The target was a DsrE/DsrF-like family protein, and the chain used may be only one domain of it: MMGKLFVVATYGADDPNRATLAFLAAKAAKENGDDVELFLMNDAVLLAREGVAKNIQGVGLAPFPELLEILQILEVPILICKPCAEARGMTEEDLVEGAEMSGMYDLAEKAVESSVLSI
The binder was an antibody Fv with a heavy chain (HC) and a light chain (LC), and it began as: VH: QVQLQQSRAELARPGASVKMSCKASGYSRNLKFVQWVKQRPGQALEWIGYIGPKYGITKNNQKFKDKATLTADKSSSTAYMQLSSLTSDDSAVYYCARTKREEEYWGQGTTLTVSS VL: DIVLTQSPAILSVTPGDSVSLSCRASQSVRKMLHWYQQRSHESPRLLITYASRLASGIPSRFSGNGSGTDFTLNINSVETEDFGMYFCQQLMDLPLTFGGGTKLEIK

Predicted structure:
């Protein structure tokens, strides 16, 4: 039976371990054969900014750039909070491949339809 | 819907290079990774690599590191694969593809024939 | 590289038979396995994703199961359009390797 996991991440460089764990959870769900989507908000939106991933390293965890690459290859949707991104000076041109702007209505709709893991 | 149109068949001599294209029609603003696959007649599929067309992010099978170069043109939503230093072993059909459950598309294939 | 071994290499059947095709991985790929059909002179066609999820537009006579290293594609009551090659592909680790294929042919 296929499940659907919706991972909501709120930490970026301010907590590299939590940022990495959110992406690890998404990868694990894909490896189990479930549908998964990531939604980044608050400081986590910066994880989807081109050039940022290489600077993220948690303690005792896999390198974040490798996780991002795997999720991009597997085409896991990476949705980001548009107001959060704009407040941090981001535009769509700044986004890594596979990421797109989204908003709170989309978050709410997807969360209602999914098992939610907030990190 | 999105379709992948590949360039026409190629005939080349050993030692030459060829460049194939894979153009997405109906391409959406959401970025689409494409994979490249080789198939010699009567043989299995062989994964060459993938490319993300927005920034040209690539990952090649190490087997093809010095053989295949993947590039993309952001403005035309076209992925390219260049094969260099051709030998008869490079004679094959080459596919570009997306293989997501709801968005599966394969190009029609480009046949490369390398002969002296 | 993760090696996928498909068996049998050739399977000869009469339309109406039910068959199972095997794909075995050299190490665990969990559920990260796709199945493709390729009819003669055509591009491959996605049948099954993530071991057991039927792709859009694929008849329900196709099903898949397995996890880890042992995977099976089932075709219940083979139809004449089902003859051709079948490939598995793992998506666990780069390079995204394919199996050698099983040819399904008419007896």
């Amino acid at each position: 039976m296929m499940g659907k996991l919706f991972v909501v991440a709120t930490y970026g460089a301010d907590d590299p371990n939590r940022a990495t764990l959110a992406f690890l959870a998404a990868k694990a769900a894909k490896e189990n054969g479930d549908d998964v989507e990531l939604f980044l908000m608050n400081d986590a939106v910066l994880l989807a900014r081109e050039g940022v991933a290489k600077n993220i390293q948690g303690v005792g965890l896999a390198p974040f750039p490798e996780l991002l690459e795997i999720l991009q290859i597997l085409e896991v949707p990476i949705l980001i909070c548009k107001p959060c991104a704009e407040a941090r000076g981001m535009t769509e041109e700044d986004l890594v491949e596979g990421a797109e702007m989204s908003g709170m209505y989309d978050l709410a709709e997807k969360a209602v339809e999914s098992s939610v893991l907030s990190i | 819907q999105v379709q992948l149109q590949q360039s026409r068949a190629e005939l080349a001599r050993p030692g030459a290079s060829v460049k194939m294209s894979c153009k997405a029609s109906g391409y959406s603003r959401n970025l689409k990774f494409v994979q490249w696959v080789k198939q010699r007649p009567g043989q299995a599929l062989e994964w060459i690599g993938y490319i993300g067309p927005k920034y040209g992010i690539t990952k090649n099978n190490q087997k093809f590191k010095d053989k295949a170069t993947l590039t993309a043109d952001k403005s035309s939503s076209t992925a390219y694969m260049q094969l260099s230093s051709l030998t008869s072993d490079d004679s094959a059909v080459y596919y570009c593809a997306r293989t997501k459950r709801e968005e599966e598309y394969w190009g029609q294939g480009t046949t490369l024939t390398v002969s002296s | 590289d993760i090696v996928l071994t498909q068996s049998p290499a050739i399977l000869s059947v009469t339309p109406g038979d039910s068959v199972s095709l095997s794909c075995r991985a050299s190490q665990s790929v969990r559920k990260m396995l796709h199945w493709y059909q390729q009819r003669s002179h055509e591009s491959p066609r996605l049948l099954i994703t993530y071991a057991s999820r039927l792709a859009s537009g694929i008849p329900s006579r196709f099903s898949g199961n397995g996890s880890g290293t042992d995977f099976t594609l089932n075709i219940n009551s083979v139809e004449t359009e089902d003859f051709g090659m079948y490939f598995c592909q793992q998506l666990m680790d780069l390079p995204l390797t394919f199996g050698g294929g099983t040819k399904l042919e008419i007896k």

Residues were numbered sequentially along each chain, not by an antibody scheme. Every structure and outcome described here was computed by a prediction model, and none has been tested at the bench, so whether any of these antibodies really binds is unknown.

The site on the target was rich in acid. HC faced Glu50, the helix from Glu69 to Leu74 with neighboring Glu75, and the stretch from Glu92 to Glu100. LC covered Lys30, Glu31, Asn32 and Gly33, and reached the greasy side chains of Ile73 and Leu74. Between the acids, then, lay small hydrophobic patches. Each trial altered the parent sequence, meaning the best design so far.

The first trial made HC R101K, in CDR-H3. Arg101 had no steady contact with the target. Predicted affinity was higher, and the change was carried forward. Lys101 had no steady contact either. Elsewhere, HC Phe33 now also rested on target Ile73, and the side chain of HC Tyr55 added a hydrogen bond to the backbone of Asp94. How so conservative a swap produced these shifts is not clear from the contacts.

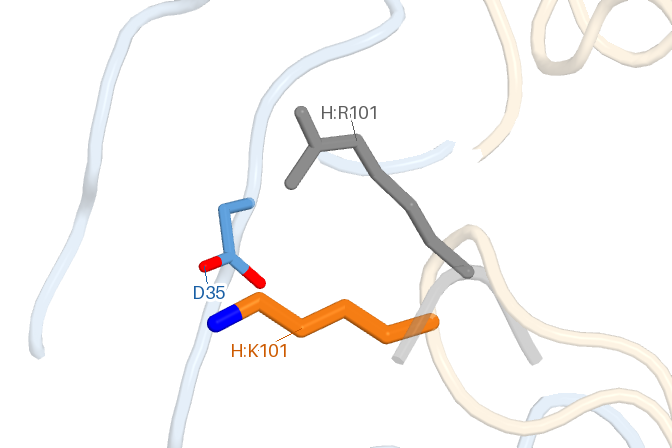
Close-up of HC R101K, with the old side chain in gray, the new one in orange and the target's Asp35 in blue. In every panel, a dashed line is a polar contact in that particular model; the text counts only contacts that most of the models share.

The second trial made HC Y55L, in CDR-H2. Tyr55 lay against the target's Glu50, Leu95 and Val96, and its side chain hydrogen-bonded to the backbone of Glu93, Asp94 and Leu95. Predicted affinity was far lower, so the parent sequence stood. Leu55 touched only Val96 and Glu97, with a hydrogen bond from its own backbone to Glu97, and the salt bridge between HC Arg98 and target Glu75 disappeared. Loss of the broad aromatic ring probably contributed.

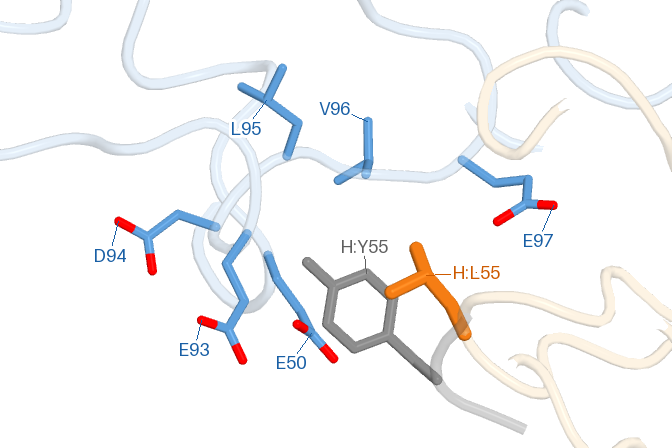
Close-up of HC Y55L with the target's Glu50, Glu93, Asp94, Leu95, Val96 and Glu97.

The third trial paired HC R98K, in CDR-H3, with LC L96A, in CDR-L3. Arg98 formed a salt bridge with target Glu75, while Leu96 only grazed Ile73. The pair was predicted to bind with far lower affinity and was dropped. The model gave no reliable placement for the variant, so its new contacts cannot be read. Lysine keeps arginine's positive charge, so charge alone does not explain the drop, and the two changes cannot be separated.

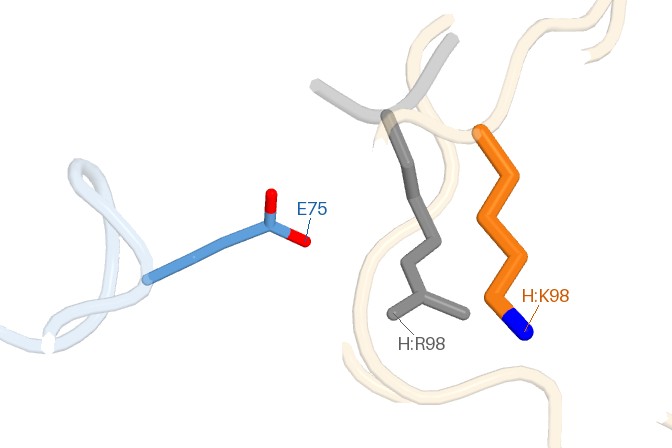
Close-up of HC R98K with the target's Glu75.

The fourth trial joined HC G52D, in CDR-H2, to LC L91G, in CDR-L3. Gly52 made slight contact with target Glu97, and Leu91 sat against Leu74. Predicted affinity was again far lower, and the parent sequence was kept. No trustworthy bound arrangement emerged. An acid near Glu97 and the loss of a hydrophobic side chain beside Leu74 could each have hurt, but the trial does not say which did.

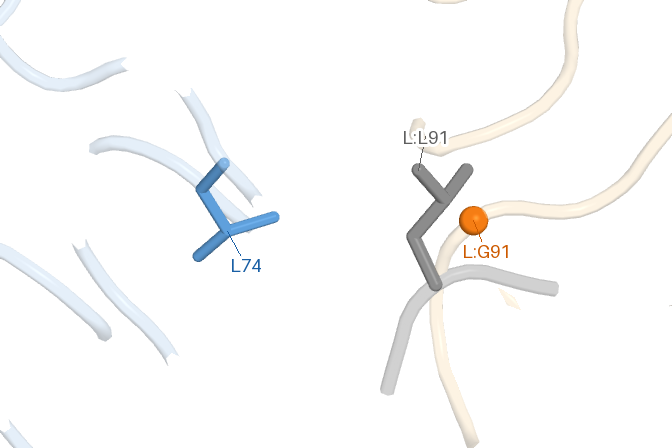
Close-up of LC L91G with the target's Leu74.

The fifth trial returned to CDR-H2 with HC Y55E. Tyr55 still had the contacts with Glu50 and the 93–96 stretch described above. Predicted affinity was lower, though not as drastically as with leucine, and the change was not kept. Glu55 now sat close to target Glu50, acid facing acid, which is the likely reason. HC Lys54 turned to form a salt bridge with Glu50 but gave up its hydrogen bonds to Glu92 and Glu97.

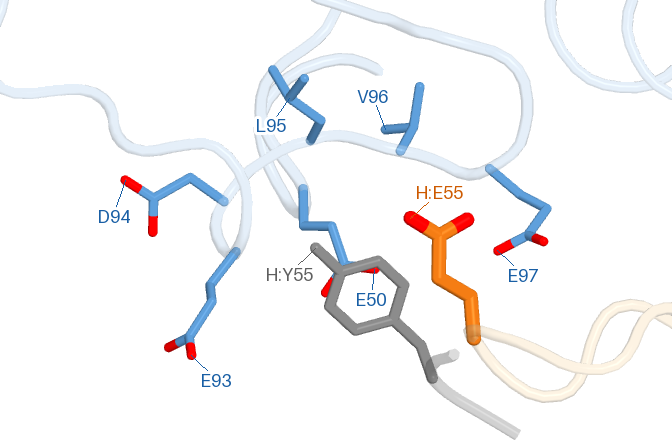
Close-up of HC Y55E with the target's Glu50, Glu93, Asp94, Leu95, Val96 and Glu97.

The sixth trial combined HC K100Y, in CDR-H3, with LC R30D, in CDR-L1. Lys100 had only a glancing contact with target Glu75; Arg30 lay along Glu31 and hydrogen-bonded to Asn32. Predicted affinity was far lower, and neither change was carried forward. The model could not place the variant with confidence. Putting an acid where a base had faced Glu31 is a plausible cause, but this trial alone could not exclude the tyrosine.

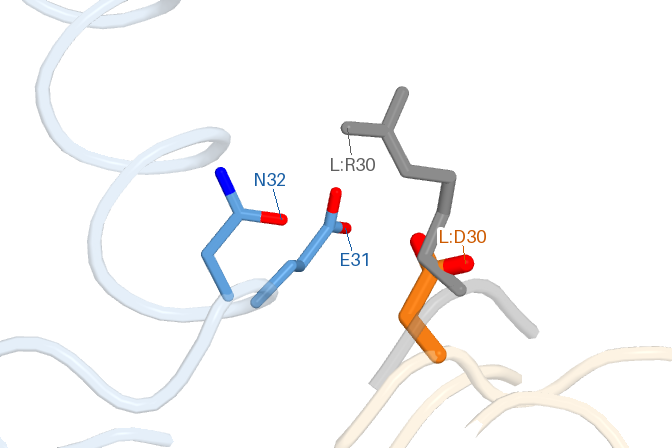
Close-up of LC R30D, from the pair with HC K100Y, with the target's Glu31 and Asn32.

The seventh trial made HC K54Y, in CDR-H2. The side chain of Lys54 hydrogen-bonded to the backbone of target Glu92 and Leu95 and lay against Glu93 and Glu97, while its own backbone hydrogen-bonded to Glu97. Predicted affinity was far lower, and the parent sequence stayed. The variant had no dependable pose. Tyrosine carries no positive charge to set among these glutamates, which probably mattered.

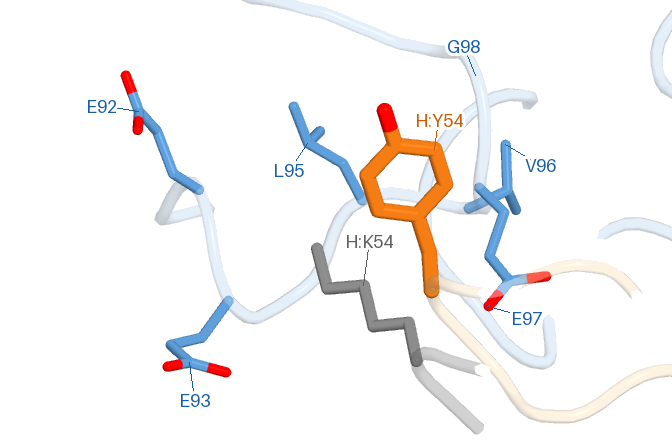
Close-up of HC K54Y, the variant laid onto the parent's pose, with the target's Glu92, Glu93, Leu95, Val96, Glu97 and Gly98.

The eighth trial made HC I57Q and LC R53H, both in second CDR loops. Ile57 just reached target Glu50. Arg53 rested on Met2, with its positive charge close to that of Lys30. Predicted affinity was higher, and both changes entered the parent sequence. Gln57 had only faint contact with Glu69 and Gln72. His53 stayed on Met2, and its side chain gained a hydrogen bond to the backbone of Gly33. Relief of the like charges near Lys30 may have helped, though the share owed to Gln57 is unknown.

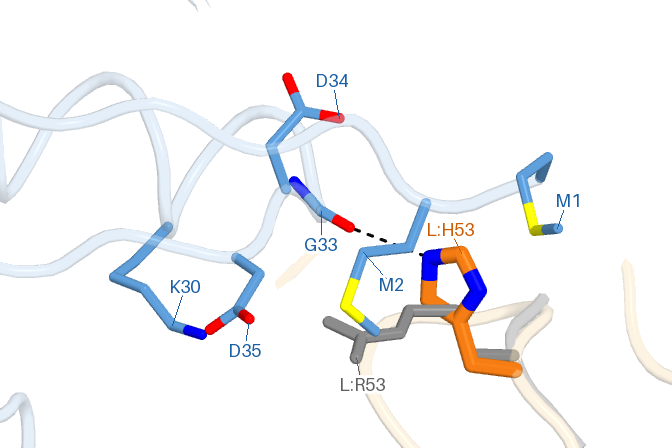
Close-up of LC R53H with the target's Met1, Met2, Lys30, Gly33, Asp34 and Asp35.

The ninth trial tested LC R30D alone. In the new parent sequence, Arg30 formed a salt bridge with target Glu31, lay against it and hydrogen-bonded to Asn32. On its own, the change left predicted affinity far lower, and it was rejected. Again no confident placement was found. Trading a base for an acid beside Glu31 would replace attraction with repulsion, the simplest reading of the result.

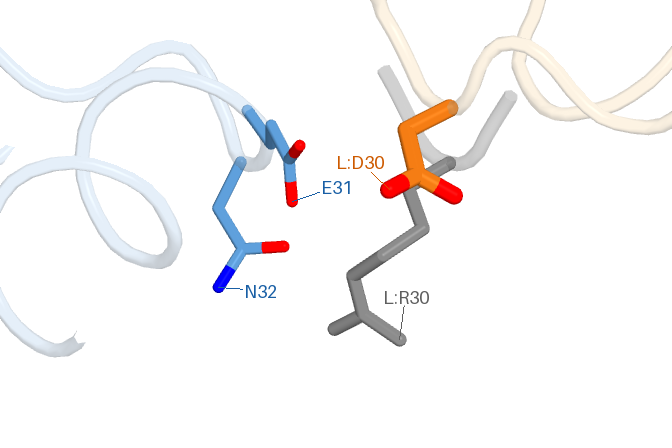
Close-up of LC R30D, made alone, with the target's Glu31 and Asn32.

The tenth trial made HC K32L, in CDR-H1, and LC Y50L, in CDR-L2. Lys32 brushed target Glu75, Glu97 and Gly98, and Tyr50 covered Lys30 and Gly33. Predicted affinity was far lower, so the parent sequence did not change. Leu32 lay against Glu75, and Leu50 kept both of its neighbors, but HC Arg98 lost its salt bridge with Glu75 and LC Leu94 left Ile73. An uncharged side chain at position 32 suits an acidic surface poorly, though the pairing leaves the cause open.

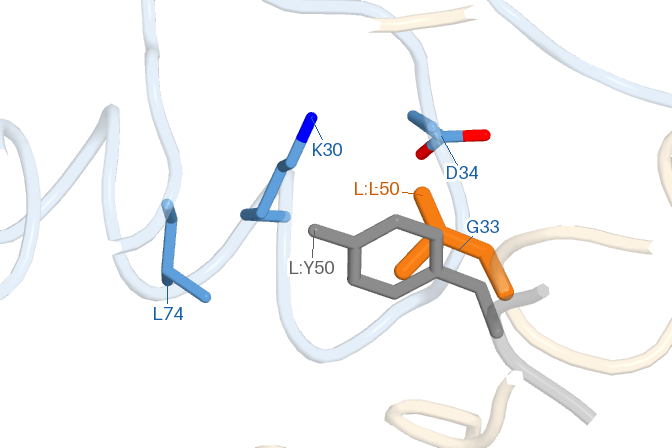
Close-up of LC Y50L with the target's Lys30, Gly33, Asp34 and Leu74.

The eleventh trial made LC M32E, in CDR-L1, and LC L91M, in CDR-L3. Met32 touched target Lys30, Glu31 and Leu74, and Leu91 sat on Leu74. Predicted affinity was far lower, and both changes were discarded. The variant had no reliable pose. Glutamate would place a charge beside Leu74 and near Glu31, a likely problem, but the contribution of Met91 was not isolated.

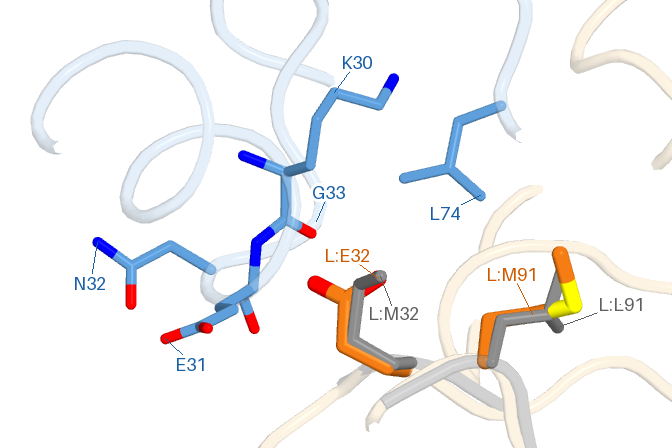
Close-up of LC M32E and LC L91M, the variant laid onto the parent's pose, with the target's Lys30, Glu31, Asn32, Gly33 and Leu74.

The twelfth trial made HC Y55F, in CDR-H2, and HC E102Q, in CDR-H3. Tyr55 still had its contacts with Glu50, Leu95 and Val96 and its hydrogen bonds to the 93–95 backbone; Glu102 only skimmed target Met2. Predicted affinity was higher, and both changes were carried forward. Phe55 kept Glu50 and Leu95 but lost the hydrogen bonds, Gln102 still skimmed Met2, and HC Lys32 gained a salt bridge with Glu75. Phenylalanine preserves the aromatic ring, which may be why the lost bonds were tolerated.

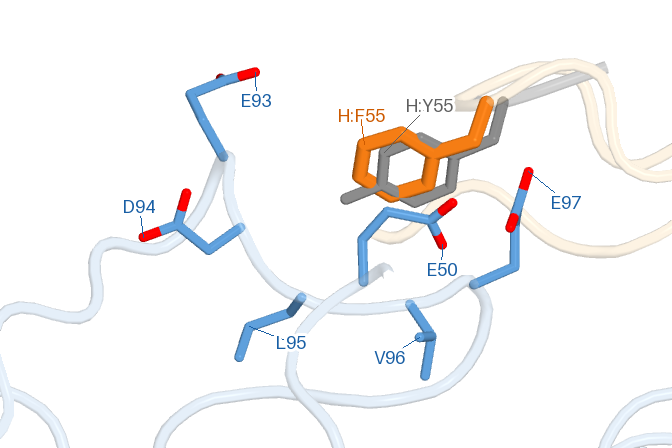
Close-up of HC Y55F with the target's Glu50, Glu93, Asp94, Leu95, Val96 and Glu97.

The thirteenth trial made HC F55K together with LC R30D. Phe55 lay against target Glu50 and Leu95, and Arg30 against Glu31, with a hydrogen bond to Asn32. Predicted affinity was lower, and the parent sequence was retained. Lys55 formed a salt bridge with Glu50 and several hydrogen bonds, yet HC Lys32 lost its salt bridge with Glu75. Asp30 paired with Lys27 but sat close to Glu31. That repulsion is a likely cost, and the effect of Lys55 itself remains unresolved.

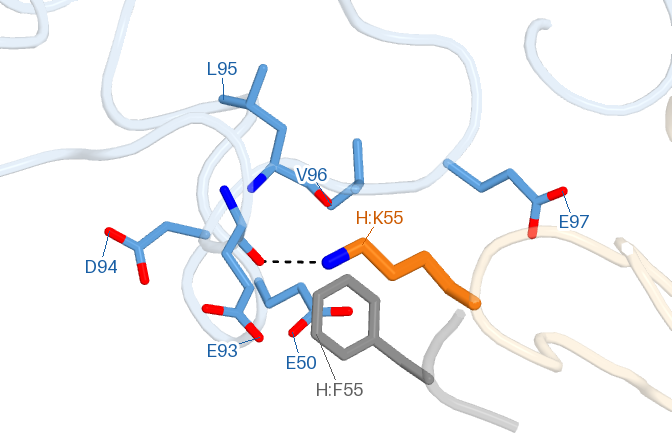
Close-up of HC F55K with the target's Glu50, Glu93, Asp94, Leu95, Val96 and Glu97.

The fourteenth trial made LC M92E, in CDR-L3. Met92 rested on target Glu31. Predicted affinity was far lower, and the change was not kept. Glu92 stayed against Glu31, now with like charges close together, which probably explains much of the loss. On the other chain, Lys32 let go of Glu75 and Phe33 of Ile73.

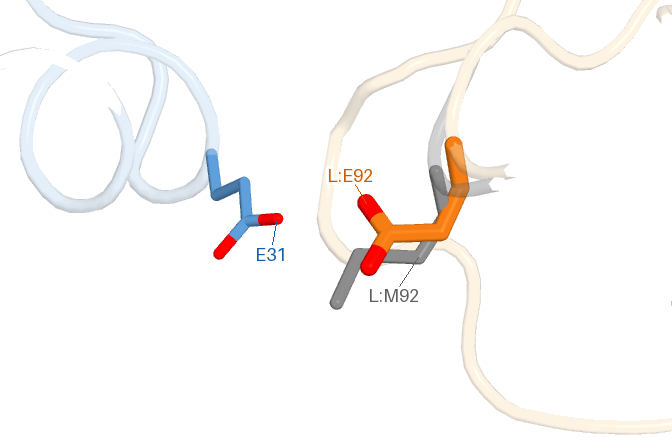
Close-up of LC M92E with the target's Glu31.

The fifteenth trial made HC P53I, in CDR-H2, and HC T99A, in CDR-H3. Pro53 and Thr99 had only marginal contact, with target Glu97 and Glu75 respectively. Predicted affinity was far lower, and the parent sequence stood. Ile53 gained a backbone hydrogen bond to Glu97, and Ala99 lay against Glu75. These gains do not explain the result; the loss of the salt bridge between HC Lys59 and Glu69, and of LC Leu94 from Ile73, fits it better.

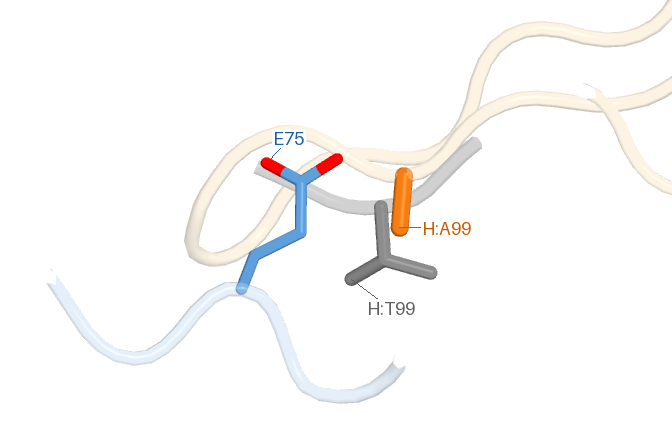
Close-up of HC T99A with the target's Glu75.

The best design overall was therefore the parent sequence left by the twelfth trial, carrying HC R101K, I57Q, Y55F and E102Q and LC R53H. Its predicted affinity was far higher than that of the starting design, and its modelled interface was confident: VH: QVQLQQSRAELARPGASVKMSCKASGYSRNLKFVQWVKQRPGQALEWIGYIGPKFGQTKNNQKFKDKATLTADKSSSTAYMQLSSLTSDDSAVYYCARTKKQEEYWGQGTTLTVSS VL: DIVLTQSPAILSVTPGDSVSLSCRASQSVRKMLHWYQQRSHESPRLLITYASHLASGIPSRFSGNGSGTDFTLNINSVETEDFGMYFCQQLMDLPLTFGGGTKLEIK

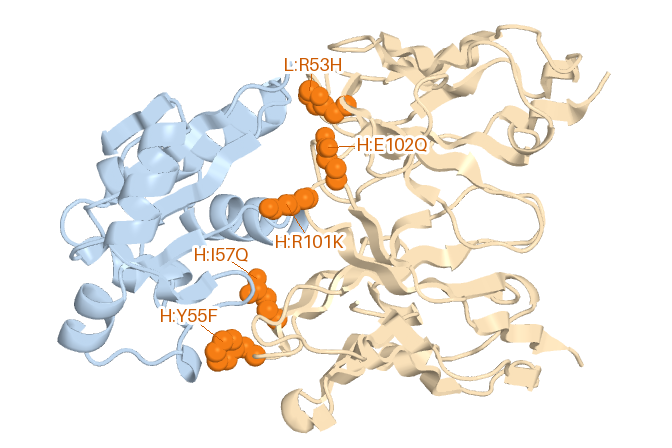
The whole final complex, with the target in pale blue, the binder in pale orange and the side chains that differ from the start as orange spheres.

The predictions favored a binder that met this target's acids with bases and its small greasy patches with hydrophobic side chains. On HC, Lys54 was the clearest need, set among Glu92, Glu93 and Glu97. Arg98 and Lys32, both paired with Glu75, also seemed worth keeping, although each was altered only alongside another change. Position 55 favored an aromatic side chain: leucine and glutamate each lowered predicted affinity alone, while phenylalanine did well in company with E102Q.

On LC, Arg30 belonged opposite Glu31, since aspartate there was costly even by itself. Position 92 favored an uncharged, hydrophobic side chain such as methionine. Met32 and Leu91, which met Leu74, probably needed the same character, but they were tested only in pairs. The surest thing to avoid was a new acid facing Glu31 or Glu50. Positions with little contact were not automatically free: HC R101K was favorable alone, and I57Q and E102Q were accepted within pairs, yet P53I with T99A was not.